The target is a bacterial putative pterin-4-alpha-carbinolamine dehydratase.

Target sequence: MKPLLDLATVTEQLARRSGWCISSNHKVIEKSFVFDTFPAAFSFMTRVAFWAECNDHHPDWRNVYNRVEVRLTTHDSGGLTQNDLDLAQMMDTLIEA

Starting nanobody, numbered sequentially along the chain: EVQLVESGGGLVKPGGSLRLSCAASGRSISSFHLAWFRQAPGKEREFVSAIYNDGLIVYADSVKGRFTISRDNAKNSLYLQMNSLRAEDTAVYYCAALPVSDDGEIEPAPNYWGQGTLVTVSS

The predicted pose of the binder on its target:
């Protein structure tokens, strides 16, 4: 079971990012990714899937056409862990290119 | 969209006190997690304190016991009471509003920042 992050760490790291929302109970972070086309959205999800499998940490997400709505949390820990922030960073890195 | 304006900065001697204010307009501060950050010359911006929208308060270790964060929803304002100030507290202090999500559909939501207010602690 991964340790929960302290909220100072969560606040600091998410303040540096764009588009990530913290849930009111501080246990989930969410972001909507919007692409030009469905294949671009699906390609993003496929690239994330490789990282998720390698790191054994998977997003809770949905795709509608060109949008991917992402929710990150660590269910076994009951909140946010470093795995959630690492996955958020990975997703942001994919769209920064 | 929310606009944030800090005030209350100034020059103060070590051991002194200041109270910073952050006035919000456009949206209610109750819709956000609220925080203070600071940036000293030549350093990266660092976390000072947060008050989450449910009222939970967090402080950086370096300010615990000396600083007190608070909010007033009626005045749509965030505050930082700074006591026992030290030279290392010298920085530009920023107010931040971080989006809260509990909705089913996720909309893009940026973090919002004020312009900063300078606090100088010097003999």
């Amino acid at each position: 079971m991964k340790p929960l992050l302290d909220l100072a760490t969560v606040t600091e790291q998410l303040a540096r990012r764009s588009g990530w929302c913290i849930s009111s109970n501080h246990k989930v972070i969410e972001k909507s990714f919007v692409f030009d086309t469905f294949p671009a959205a699906f390609s993003f999800m496929t690239r994330v899937a490789f990282w998720a499998e390698c790191n054994d940490h998977h997003p809770d997400w949905r795709n509608v056409y060109n949008r991917v709505e992402v929710r990150l949390t660590t269910h076994d820990s009951g909140g946010l862990t470093q795995n959630d922030l690492d996955l958020a960073q990975m997703m942001d890195t994919l769209i920064e290119a | 969209e929310v606009q944030l304006v800090e005030s209350g900065g100034g020059l103060v001697k070590p051991g002194g006190s200041l109270r910073l204010s952050c006035a919000a307009s456009g949206r209610s501060i109750s819709s956000f997690h609220l925080a203070w950050f600071r940036q000293a010359p030549g350093k990266e911006r660092e976390f000072v304190s947060a008050i989450y929208n449910d009222g939970l308060i967090v402080y950086a270790d370096s300010v615990k016991g000396r600083f007190t964060i608070s909010r007033d929803n009626a005045k749509n304002s965030l505050y930082l009471q700074m006591n026992s100030l030290r030279a290392e507290d010298t920085a530009v202090y920023y107010c931040a509003a971080l989006p809260v999500s509990d909705d089913g559909e996720i909309e893009p939501a940026p973090n919002y920042w004020g312009q900063g207010t300078l606090v100088t602690v010097s003999s």

All structures and outcomes here are computed predictions, not measurements.

## Variant 1: N53Q/L56D

In the binder's CDR2, Asn53 grazes target Ser24, and Leu56 rests against target Leu7 and His26. Does N53Q/L56D raise binding?

Prediction: It doesn't; binding is about flat, so the starting design remains the template. Asp56 loses Leu7 but hydrogen-bonds to His26, perhaps an even trade.

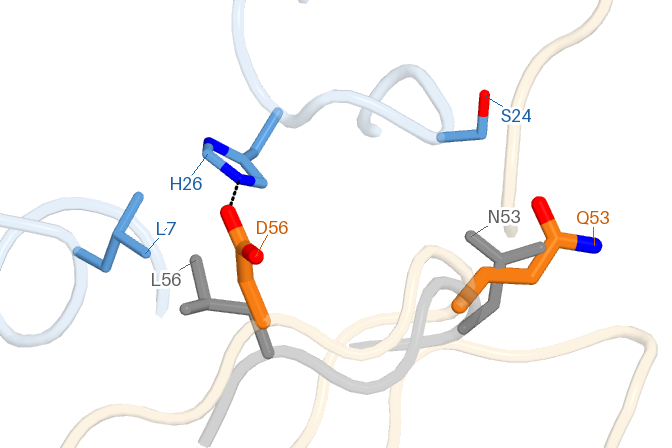
L56D/N53Q near target Leu7, Ser24 and His26, with old side chains gray, new ones orange and target residues blue. Here and below, any dashes link polar atoms that lie close in one sampled model; the text goes by what most predictions agree on, which may be fewer bonds.

## Variant 2: L98H/A109I

In CDR3, Leu98 contacts target Ala15, while Ala109 brushes target Gly19 and Cys21. How does L98H/A109I look for binding?

Prediction: Poor; binding deteriorates sharply. No reliable complex emerges. Polar histidine may suit Ala15 badly, or isoleucine may lack room.

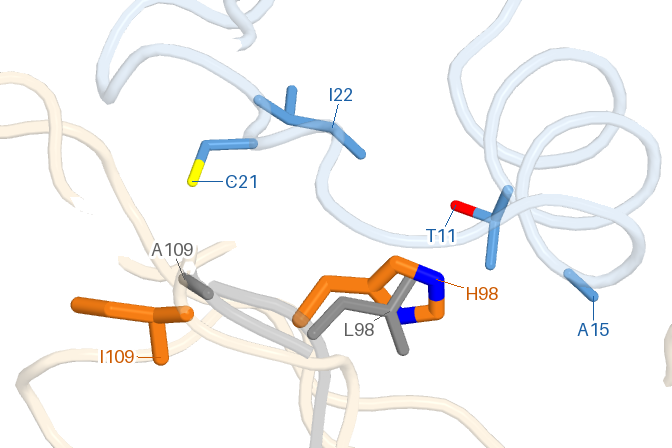
L98H/A109I with target Ala15 and Cys21.

## Variant 3: D54F/G104R/A109L

Binder Asp54 hydrogen-bonds to target His26; in CDR3, Gly104 has no lasting contact and Ala109 only faint ones. How does D54F/G104R/A109L alter the interaction?

Prediction: It is greatly diminished. The binder's placement becomes uncertain, possibly through the lost hydrogen bond or added bulk at 109.

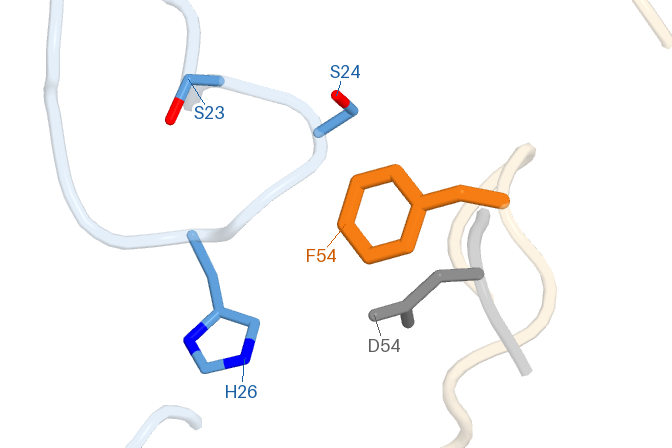
D54F with target Ser23, Ser24 and His26.

## Variant 4: Y52Q/D54K

Binder Tyr52 lies against target Leu7 and His26, hydrogen-bonding to Thr11 and the Leu7 backbone. Binder Asp54 bonds to His26. Would Y52Q/D54K make a stronger or weaker binder?

Prediction: Much weaker. There is no dependable pose. Removing the aromatic ring and reversing a neighbouring charge may undo the fit of CDR2.

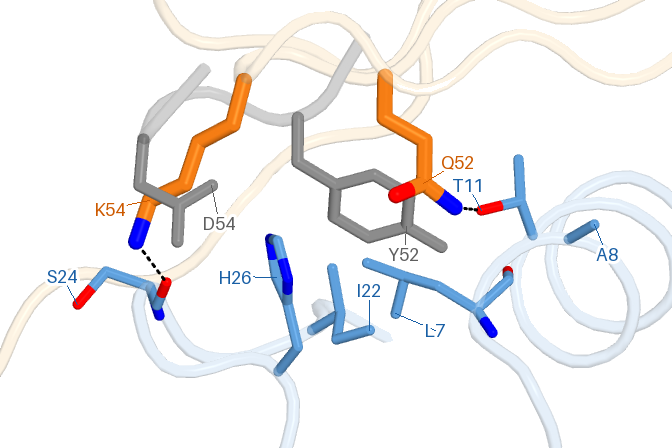
Y52Q/D54K with target Leu7, Thr11 and His26.

## Variant 5: D102L/D103E

Neither Asp102 nor Asp103 in CDR3 touches the target consistently. Is D102L/D103E likely to hurt the interaction?

Prediction: No, it probably stays the same. Leu102 only skims target Glu30 and Glu103 remains free, which may explain the tolerance. The template is unchanged.

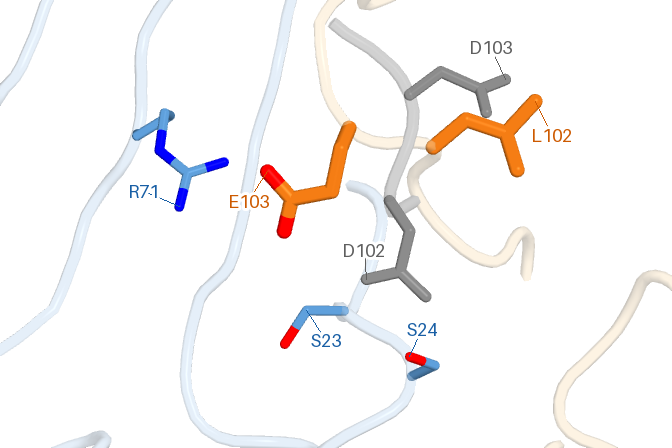
D102L/D103E with target Ser23, Ser24 and Arg71.

## Variant 6: L56S/N111F

Binder Leu56 covers target Leu7 and His26, and CDR3's Asn111 hydrogen-bonds to the target backbone at Leu14, Ala15 and Arg17. Does L56S/N111F raise binding?

Prediction: It doesn't; it lowers it. Ser56 bonds to His26 and Phe111 leans on Ala15. Asparagine seems to cap the end of a target helix, which phenylalanine cannot do, though losing Leu56 may also matter.

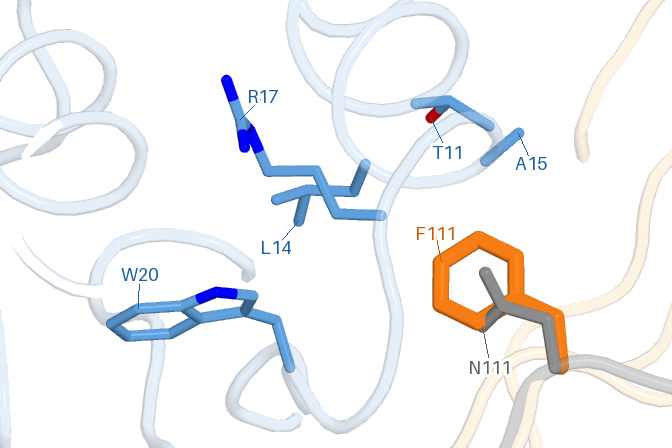
N111F with target Leu14, Ala15 and Arg17.

## Variant 7: A50L/D54S

In CDR2, Ala50 just reaches target Thr11, and Asp54 bonds to target His26. How does A50L/D54S look for binding?

Prediction: Poor; binding falls steeply. No clear arrangement forms. Leucine may crowd the target helix, or serine may be a poor substitute for the carboxylate.

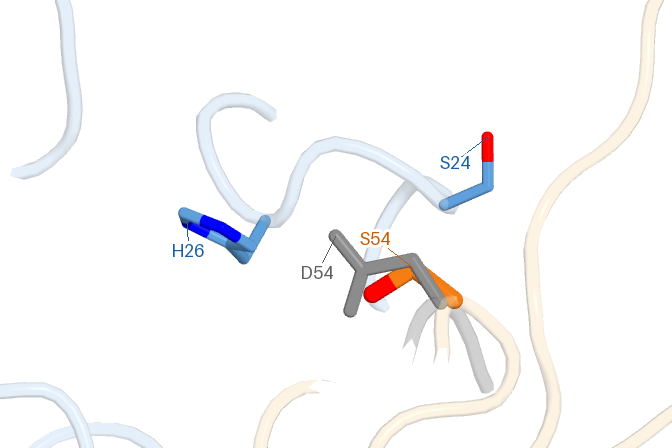
D54S with target Ser24 and His26.

## Variant 8: P99G/N111S

Binder Pro99 sits against target Cys21 and pairs backbones with Ile22, while binder Asn111 holds the helix end. How does P99G/N111S alter the interaction?

Prediction: It is severely diminished. The binder cannot be placed reliably. Glycine may loosen CDR3, and serine may be too short to replace asparagine's bonds.

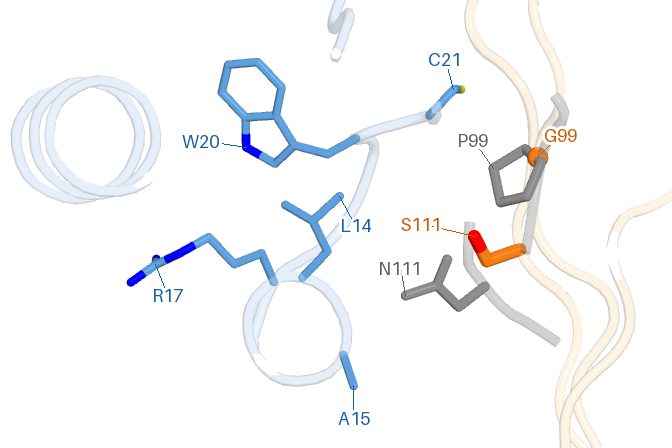
N111S/P99G with target Leu14, Ala15, Arg17 and Cys21.

## Variant 9: V100S/S101L

Binder Val100 touches target Ser24, and binder Ser101 hydrogen-bonds to target Glu30 and pairs backbones with Ile22. Would you call V100S/S101L stronger or weaker?

Prediction: Weaker. Leu101 keeps the backbone pairing and contacts target Cys21, Ser23 and Glu30, but loses the Glu30 hydrogen bond. Ser100 makes only faint contacts, and binder Ile106 leaves target Lys31 and Ser32. These losses plausibly outweigh the new packing.

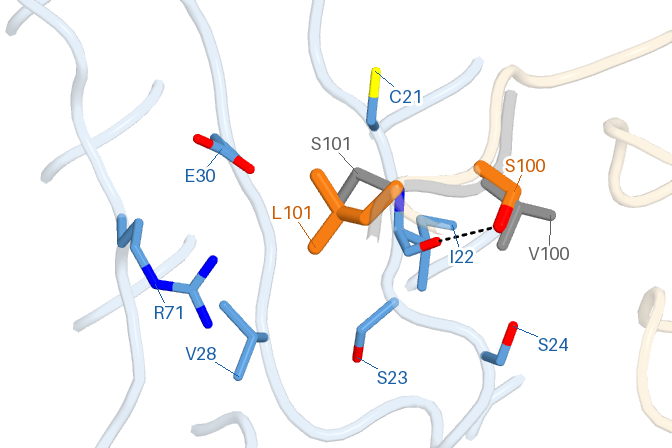
S101L/V100S with target Cys21, Ile22, Ser24 and Glu30.

## Variant 10: S101K/A109Y

Binder Ser101 bonds to target Glu30 and Ile22, and binder Ala109 grazes target Gly19 and Cys21. Is S101K/A109Y likely to hurt?

Prediction: Yes, badly. No trustworthy pose remains. Every variant enlarging Ala109 fares this way, suggesting limited space, although none changes it alone.

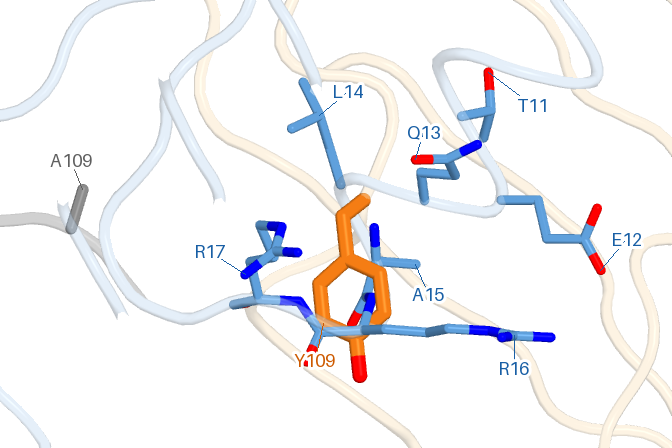
A109Y laid onto the earlier design's pose, with target Leu14, Ala15 and Arg16.

## Variant 11: N53R/I106P

Binder Asn53 brushes target Ser24. Ile106 in CDR3 lies across target Glu30, Lys31, Ser32 and Glu69, its backbone bonding to Ser32 and Arg67. Does N53R/I106P raise binding?

Prediction: It does, and this variant becomes the template. Arg53 still only brushes Ser24, and Pro106 has no stable contact. Binder Glu105 is no longer near target Glu69, which may relieve repulsion, but the contacts explain the gain poorly.

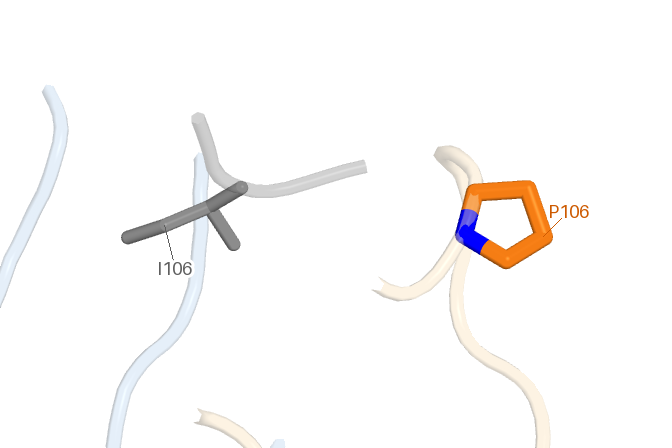
I106P, with the old binder laid onto the new pose and no target residue close enough to draw.

## Variant 12: H33Y/R53Q/D102E

His33 in CDR1 touches target Ile22 and hydrogen-bonds to the Ile22 and Ser23 backbone. Target Ser24 is grazed by binder Arg53 and now bonded by binder Asp102. How does H33Y/R53Q/D102E look for binding?

Prediction: Poor; binding deteriorates. Tyr33 meets target Thr11 and Ile22, while Gln53 and Glu102 make no lasting contact. The lost hydrogen bonds may go uncompensated here.

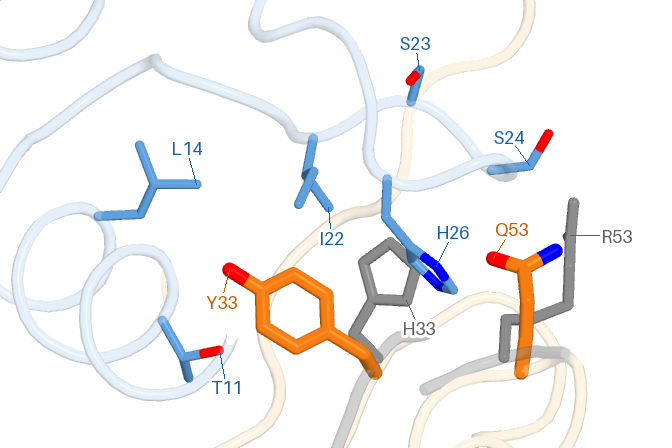
H33Y/R53Q with target Thr11, Ile22 and Ser24.

## Variant 13: H33L/L56Y/P99W

The binder's His33 bonds to target Ile22 and Ser23, its Leu56 covers Leu7 and His26, and its Pro99 touches Cys21. How does H33L/L56Y/P99W alter the interaction?

Prediction: It is essentially unaltered, and the template stays. Tyr56 keeps leucine's partners, while Leu33 and Trp99 touch only lightly. Gains elsewhere, including binder Tyr52 against target Ile22, may compensate.

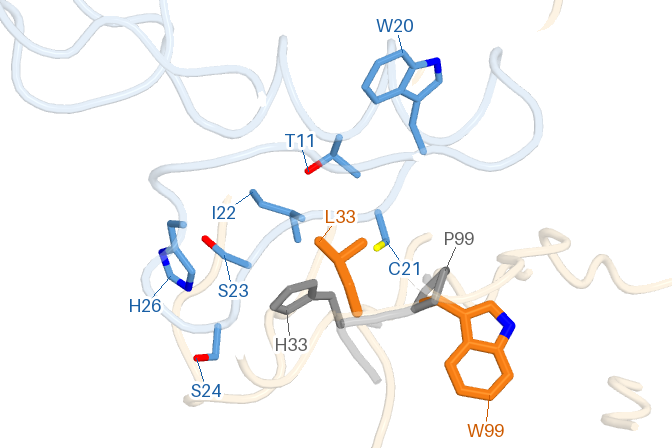
H33L/P99W with target Thr11, Cys21 and Ile22.

## Variant 14: Y52F/P106I

Binder Tyr52 contacts target Leu7 and His26 and hydrogen-bonds to Leu7 and Thr11; binder Pro106 has no steady partner. Would Y52F/P106I be stronger or weaker?

Prediction: Neither; it is comparable and is not carried forward. Phe52 retains the ring contacts, and Ile106 returns to the target strand around Lys31. The tyrosine hydroxyl may be dispensable.

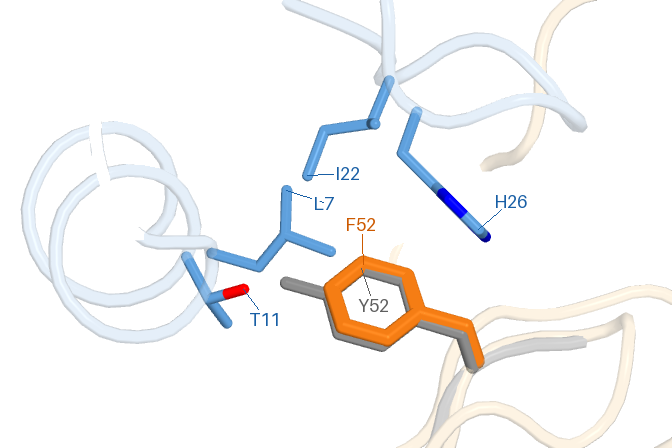
Y52F with target Leu7, Thr11 and His26.

## Variant 15: H33F/Y52F

Binder His33 hydrogen-bonds to target Ile22 and Ser23, and binder Tyr52 to target Leu7 and Thr11. Is H33F/Y52F likely to hurt?

Prediction: No, it should help, and it becomes the template. Phe33 nestles against target Thr11, Leu14 and Ile22, Phe52 stays on Leu7 and His26, and binder Arg53 bonds to target Ser24. Nonpolar rings may suit this largely hydrophobic surface between helix and strand.

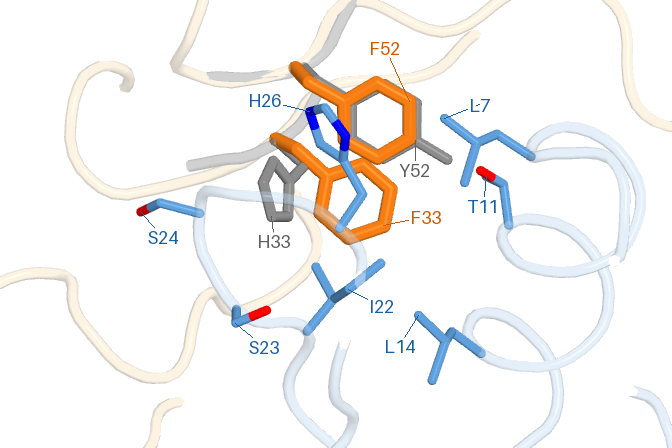
H33F/Y52F with target Leu7, Thr11, Leu14 and Ile22.

## Variant 16: E105D/P106I/P110K

In CDR3, Glu105, Pro106 and Pro110 all lack persistent target contacts. Does E105D/P106I/P110K raise binding?

Prediction: It does, and all three mutations join the template. None of the new residues engages the target steadily. Binder Ala109 settles against target Gly19 while other contacts lapse, leaving the gain unexplained.

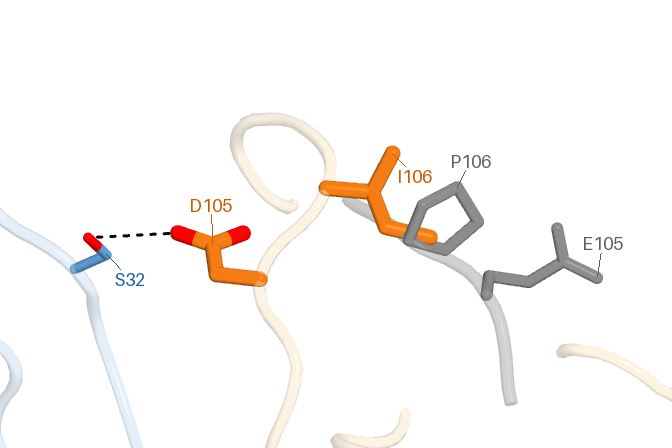
P106I/E105D with target Ser32.

## Variant 17: F33L/P108G

Binder Phe33 presses on target Thr11, Leu14 and Ile22, whereas binder Pro108 has no regular partner. How does F33L/P108G look for binding?

Prediction: Promising: binding improves, and both mutations are kept. Leu33 only skims the same patch. The binder's Leu98 regains target Ala15, its Asp102 bonds to Ser24, and its Ile106 reaches Cys21. A smaller side chain or a more flexible loop may let CDR3 settle.

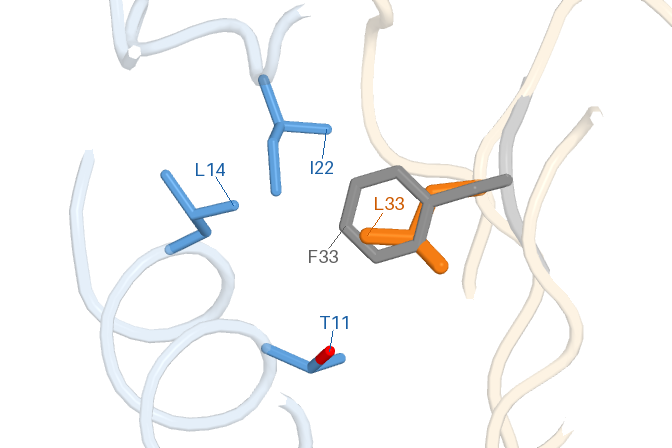
F33L with target Thr11, Leu14 and Ile22.

## What the target wants

Variant 17 is the best overall and is predicted to bind far better than the start. It carries H33L/Y52F/N53R/E105D/P108G/P110K, with position 106 back to isoleucine.

Final sequence: EVQLVESGGGLVKPGGSLRLSCAASGRSISSFLLAWFRQAPGKEREFVSAIFRDGLIVYADSVKGRFTISRDNAKNSLYLQMNSLRAEDTAVYYCAALPVSDDGDIEGAKNYWGQGTLVTVSS

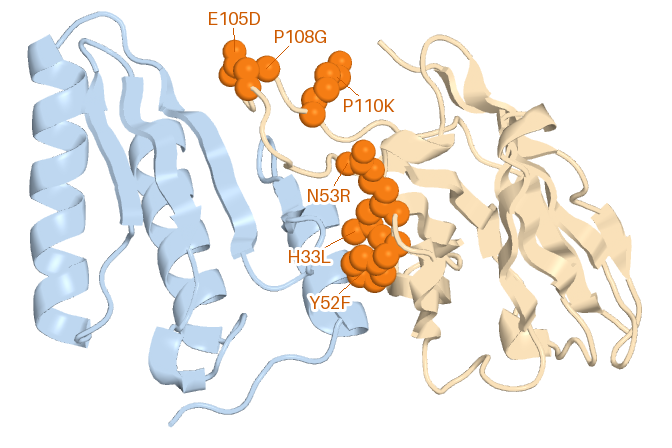
The final complex, with the target pale blue, the binder pale orange and side chains that differ from the start as orange spheres.

The predictions favor nonpolar cover for the target helix from Leu7 to Ala15, supplied by the binder's framework Phe37, Phe47 and Trp113, an aromatic ring at 52, Leu56 and Leu98. At binder position 33, leucine or phenylalanine appears in the best designs. Binder Pro99, Val100 and Ile106 cover the target strands.

The favored designs also keep specific polar links. The binder's Asp54 bonds to target His26, its Asn111 to the helix end, and its small Ser101 to Glu30 and the Ile22 backbone. Binder Glu44 and Glu107 form salt bridges with target Arg16 and Arg67, respectively.

The predictions disfavor variants that enlarge binder Ala50 or Ala109, put glutamine at 52, or replace Asp54, Ser101 or Asn111. Because these mutations always come with others, each position's role remains an inference.